User: What is the target, and where does the binder sit on it?

Target: MSRLDSSIRRLQAQRGCLDWACEAIAGIPGIVIELGLGNGRTYDHLRERFGAGREIYAFDRRLAAHPACVPPADRLLLGELREILPRFAGGPVALAHADLGSGDGLESAALARWLGPALAPLMARGGIALSDQALADPRLSPLALPATVPDGRYFAYRRV

Starting minibinder: MTYDEFEERFYSRRFQDYVLGIYRENPGEESPEEFLRAFFEVLYKLYKNGVISEDALDARFPR

This is the structural model for those sequences.
Amino acid sequence: MSRLDSSIRRLQAQRGCLDWACEAIAGIPGIVIELGLGNGRTYDHLRERFGAGREIYAFDRRLAAHPACVPPADRLLLGELREILPRFAGGPVALAHADLGSGDGLESAALARWLGPALAPLMARGGIALSDQALADPRLSPLALPATVPDGRYFAYRRV
Amino acid sequence: MTYDEFEERFYSRRFQDYVLGIYRENPGEESPEEFLRAFFEVLYKLYKNGVISEDALDARFPR
């Protein structure tokens, strides 16, 4: 498998998970949060899918997104996730998408272990968490991703 | 601070290298110079609205 083929497969899996999640939260009240803005590609996709129907807040340590994919200032939080997420009062959250895992796997895994307990209280019952790292909290019940989603490295949870 | 003061302080070689790295990974229809300016304008708006602090900018783009 070429590096190009691997990249395409990964992006297709990501888009498939996001599209599935957008439908899975139909009827669940709440906002969307993007934990990891990155280059802004997934935020841009979610904005398109939801139109004006849901608020989307994005969180990142730094600004590295394409200027056209940057959320409005009052929907963007920049800082350490451990500091800014606990202060967030915009919930309830119907969909959380976490993209934690570029770079050093130990830091990403440690952040993911912290994230489960920090995220669950913010989420609406029946809401969906998607993450590129495994999350752990008794209120986050694992979901199987749809069979149509290409084999990927995503984890899905329902808030119970 | 004003836009001119912000530019004098933060539109550095380090800022430009950072942003051009982003541009190369996802080039659009705009020129590199247009991309730099668009990015910088977004950065200024975020600063003015309190999204990114002066200290965070100093840490990321030291003189």

Advisor: The target is an S-adenosyl-L-methionine methyltransferase from Pseudomonadota. The 63-residue binder sits against a mostly loop-like stretch of the target from Arg62 to Ala73, along with strand residues Leu76 and Leu78 and helical Arg41. All structures and binding effects here are computed, with no experimental measurements behind them.

User: What happens in the first round, with Phe39Ile and Arg60Glu in the binder?

Advisor: The pair is far inferior by the score. Phe39, in helix 3, rests against target Leu63 and Pro67, while Arg60, in helix 4, hydrogen-bonds to target Arg61's backbone and lies near the like-charged Arg62. The variant has no reliable placement, and the two effects cannot be separated.

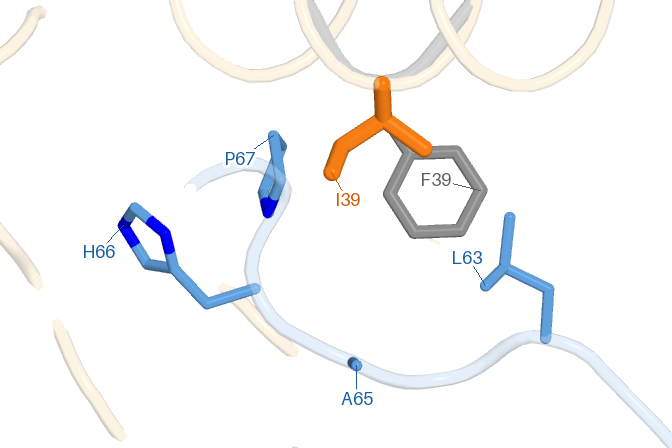
Phe39Ile overlaid on the parent's pose near target Leu63 and Pro67, with the old side chain gray, the new one orange and target residues blue. Only one of the repeated predictions is pictured each time, with dashes for its possible hydrogen bonds; the discussion ignores those that don't recur across predictions.

User: And Val42Phe with Val51Phe?

Advisor: The modelled interface deteriorates sharply. Val42, in helix 3, meets target Pro67 and Val70, and loop residue Val51 meets target Ala73, Leu76 and Leu78. No convincing complex emerges, perhaps because one or both rings are too bulky.

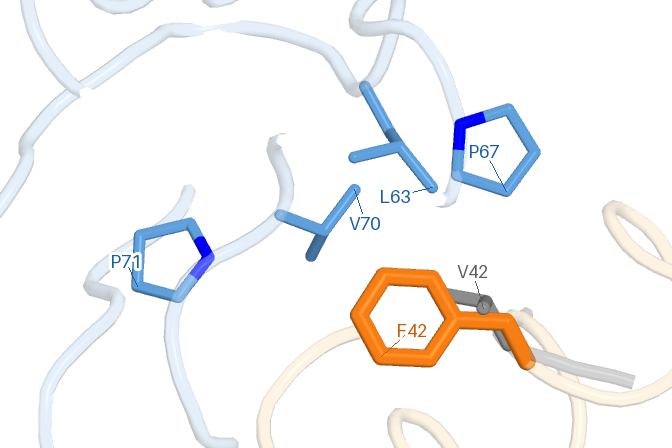
Val42Phe overlaid on the parent's pose, beside target Pro67 and Val70.

User: What about Tyr18Asp and Ile22Gly in helix 2?

Advisor: They come out far behind in the prediction. Tyr18 hydrogen-bonds to target Leu63's backbone, and Ile22 covers target Ala64. Aspartate has less reach and glycine has no side chain, which may explain why the binder's position becomes uncertain.

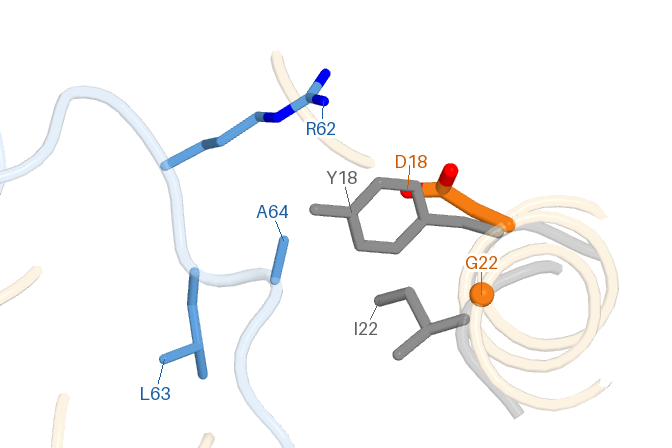
Tyr18Asp and Ile22Gly overlaid on the parent's pose, near target Leu63 and Ala64.

User: How does the loop replacement Asn26Lys fare?

Advisor: It is predicted to diminish binding. Asn26 hydrogen-bonds to target Arg41, whereas lysine cannot accept such a bond and brings a like charge. That may be why the docking becomes unreliable.

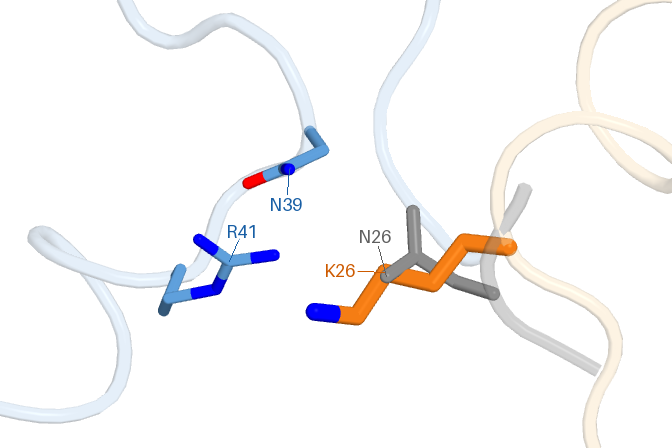
Asn26Lys near target Asn39 and Arg41.

User: And Asn26Glu, with Glu30Ala in the same loop?

Advisor: This variant is markedly inferior by the score, and its position is unresolved. Glutamate could in principle pair with target Arg41, but alanine gives up Glu30's hydrogen bond to target His66. Either replacement could be responsible.

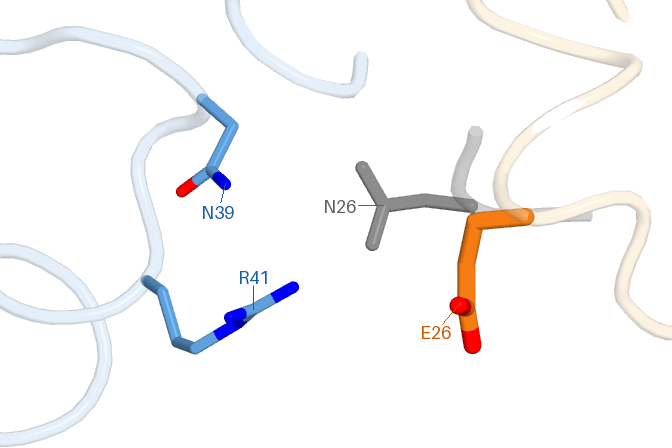
Asn26Glu overlaid on the parent's pose, near target Asn39 and Arg41.

User: What does Leu46Trp do in helix 3?

Advisor: It is predicted to diminish binding greatly. Leu46 nestles among target Leu63, Ala73 and Leu76. Tryptophan yields no dependable pose, suggesting that this hydrophobic spot lacks room for a double ring.

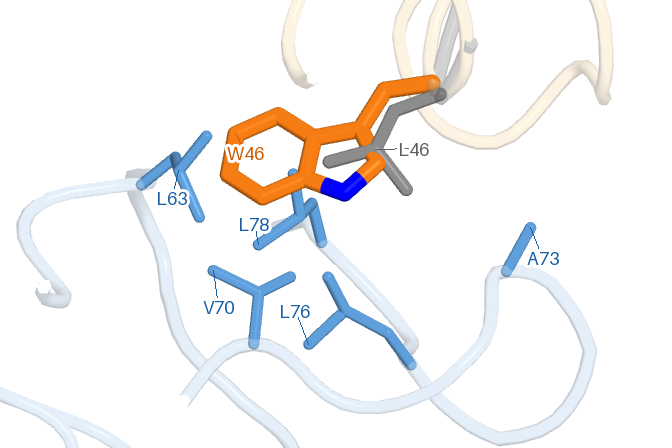
Leu46Trp overlaid on the parent's pose, among target Leu63, Ala73 and Leu76.

User: How about Phe35Met with Phe39Pro?

Advisor: The modelled interface deteriorates badly, leaving no clear binding mode. Both original rings lie against target Pro67, with Phe35 also meeting target His66. The pair removes those flat surfaces, and proline may also distort helix 3.

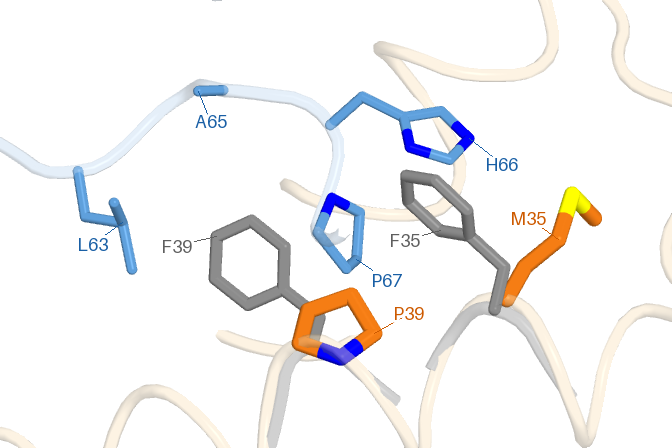
Phe35Met and Phe39Pro overlaid on the parent's pose, near target His66 and Pro67.

User: What comes of Lys45Arg, also in helix 3?

Advisor: It comes out ahead in the prediction and becomes the parent sequence. Lys45 has no persistent partner, while arginine brushes target Val70 and Pro71. Its broader tip may add some surface contact, though so light a touch is an incomplete explanation.

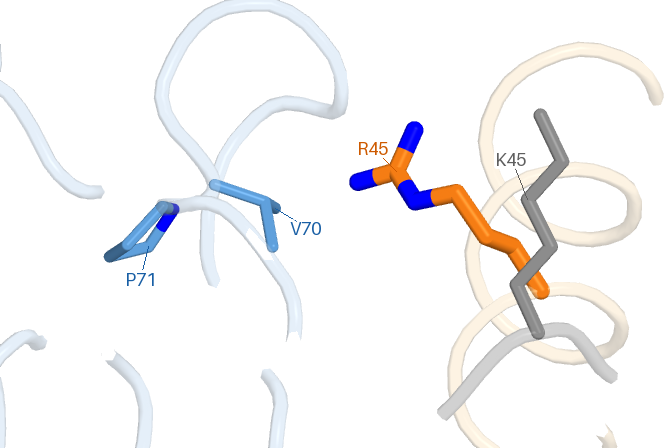
Lys45Arg beside target Val70 and Pro71.

User: And Glu30Asp with Phe39Leu?

Advisor: Together they are far inferior by the score, with no trustworthy placement. Aspartate keeps the charge but may fall short of target His66, and leucine stays hydrophobic but offers no ring to target Leu63 and Pro67. Their separate effects are unknown.

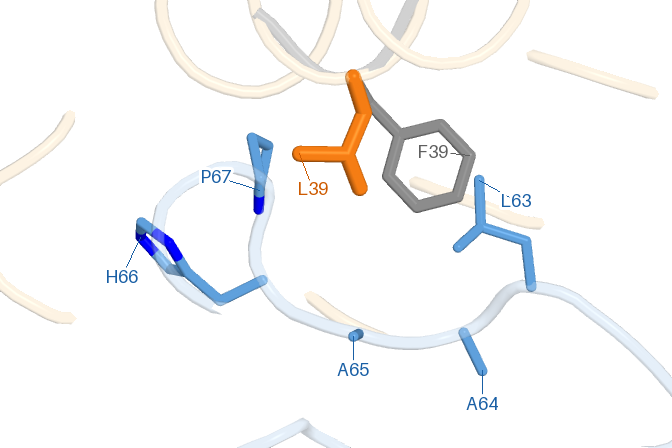
Phe39Leu overlaid on the parent's pose, near target Leu63 and Pro67.

User: What about Phe35Leu and Leu43Met?

Advisor: These fall well behind in the prediction. In helix 3, Phe35 lies against target His66 and Pro67, while Leu43 only grazes target Leu63. The variant finds no settled position, possibly for want of the ring, though methionine may contribute.

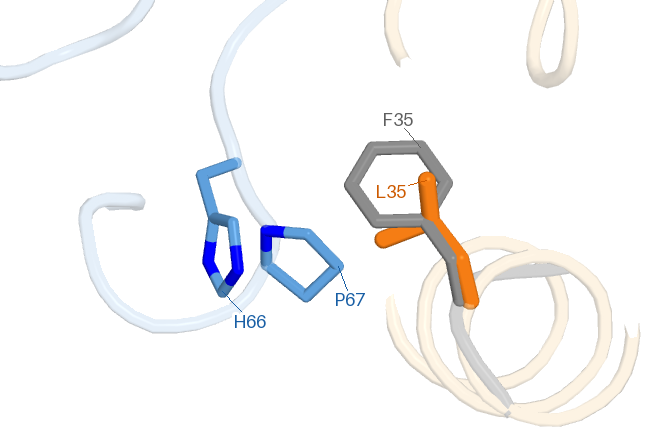
Phe35Leu overlaid on the parent's pose, beside target His66 and Pro67.

User: How do Phe35Tyr and Arg60Glu fare?

Advisor: The modelled interface improves, and both join the parent sequence. Tyr35 preserves the ring contact with target His66 and Pro67. Arg60 has no lasting contact by this stage, whereas Glu60 forms a salt bridge with target Arg62. That charge pairing is a plausible source of the gain, but neither replacement is tested alone.

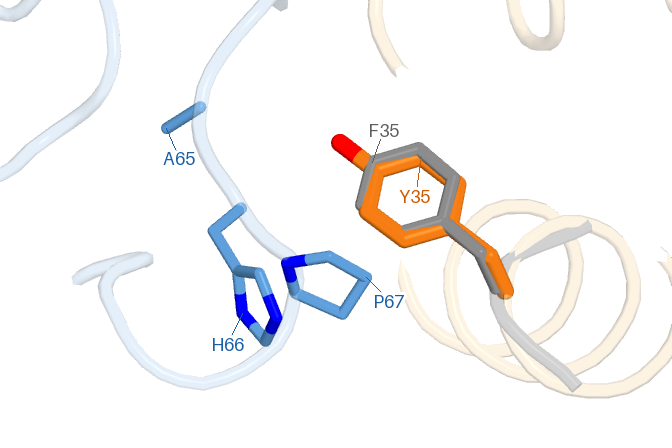
Phe35Tyr beside target His66 and Pro67.

User: What follows from Phe39Ser with Glu60Trp?

Advisor: They are predicted to diminish binding substantially. Phe39 covers target Leu63, Ala64 and Pro67, but serine merely skims Pro67. Tryptophan leans against target Arg62 without the salt bridge. Both losses could matter.

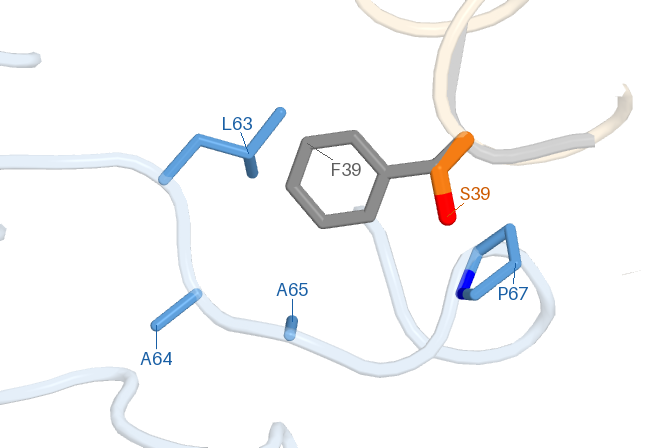
Phe39Ser near target Leu63, Ala64 and Pro67.

User: And Ser31Thr, in the loop before helix 3?

Advisor: It is about level by the score, so the parent sequence stays. Neither side chain makes sustained contact with the target.

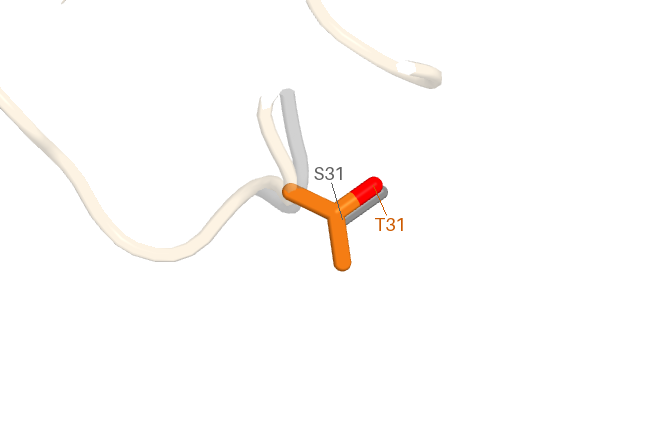
Ser31Thr, with no target residue close enough to draw.

User: What if Ser31Thr accompanies Tyr18Glu?

Advisor: That combination comes out behind in the prediction. Tyr18 rests against target Arg62 and hydrogen-bonds to target Leu63's backbone, and glutamate keeps neither contact. Thr31 again has no regular partner and is neutral alone, so the lost tyrosine is the likely cause.

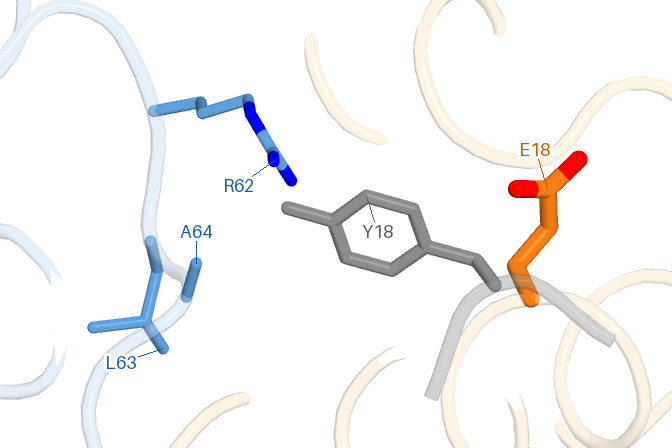
Tyr18Glu near target Arg62 and Leu63.

User: What does Phe39Ile do by itself?

Advisor: The modelled interface deteriorates severely. Phenylalanine spans target Leu63, Ala64 and Pro67, but with isoleucine no credible pose remains. Hydrophobicity alone seems insufficient, and the broad ring probably matters, consistent with every other variant at this position.

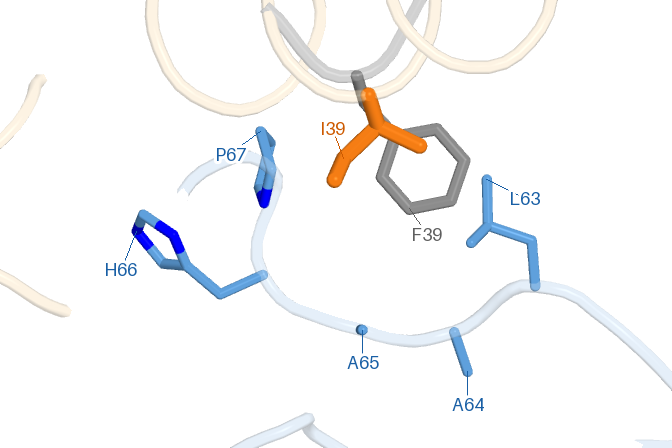
Phe39Ile overlaid on the parent's pose, near target Leu63, Ala64 and Pro67.

User: And Phe61Tyr with Pro62Gly, at the end of the binder's helix 4?

Advisor: The pair is predicted to boost binding and enters the parent sequence. Neither original residue engages the target consistently. Tyr61 lightly contacts target Arg62 and Leu63, Gly62 stays free, and Glu60 now also lies against target Arg62. A more flexible tail might let this end settle closer, but the credit cannot be divided.

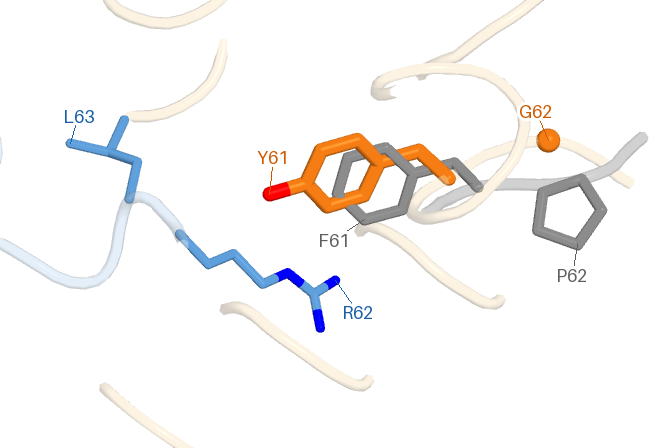
Phe61Tyr and Pro62Gly near target Arg62 and Leu63.

User: Which design is best overall?

Advisor: The one carrying Phe35Tyr, Lys45Arg, Arg60Glu, Phe61Tyr and Pro62Gly. It is far superior to the start by the score, and its interface is predicted with confidence.

Final sequence: MTYDEFEERFYSRRFQDYVLGIYRENPGEESPEEYLRAFFEVLYRLYKNGVISEDALDAEYGR

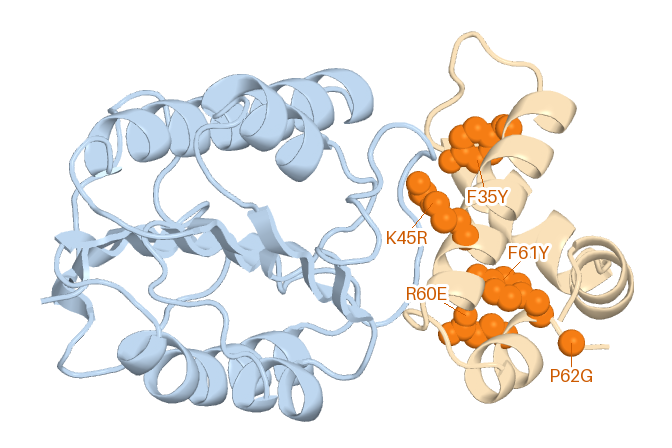
The final complex, with the target pale blue, the binder pale orange and side chains that differ from the start as orange spheres.

User: So what does this target want from a binder?

Advisor: The predictions favor aromatic rings around target Leu63 to Pro67: phenylalanine at binder position 39, tyrosine or phenylalanine at 35, and tyrosine at 18, which also reaches the target's backbone. Alongside them, the binder's Ile22, Ala38, Val42, Leu46 and Val51 provide modestly sized hydrophobic side chains, and its Asn49 lies against target Ala73.

At the edges, they favor Glu60 facing target Arg62, Glu30 bonding to target His66, arginine at binder position 45 and the Tyr61–Gly62 tail, although only Arg45 is tested alone. The binder's Asn26 is retained, but its bond to target Arg41 is not among the final contacts.

They argue against losing the ring at binder position 39, an acid at 18, lysine at 26 and tryptophan at 46. Paired replacements also suggest caution about aliphatic residues at 35, bulky rings at 42 and 51, and shortening Ile22 or Glu30.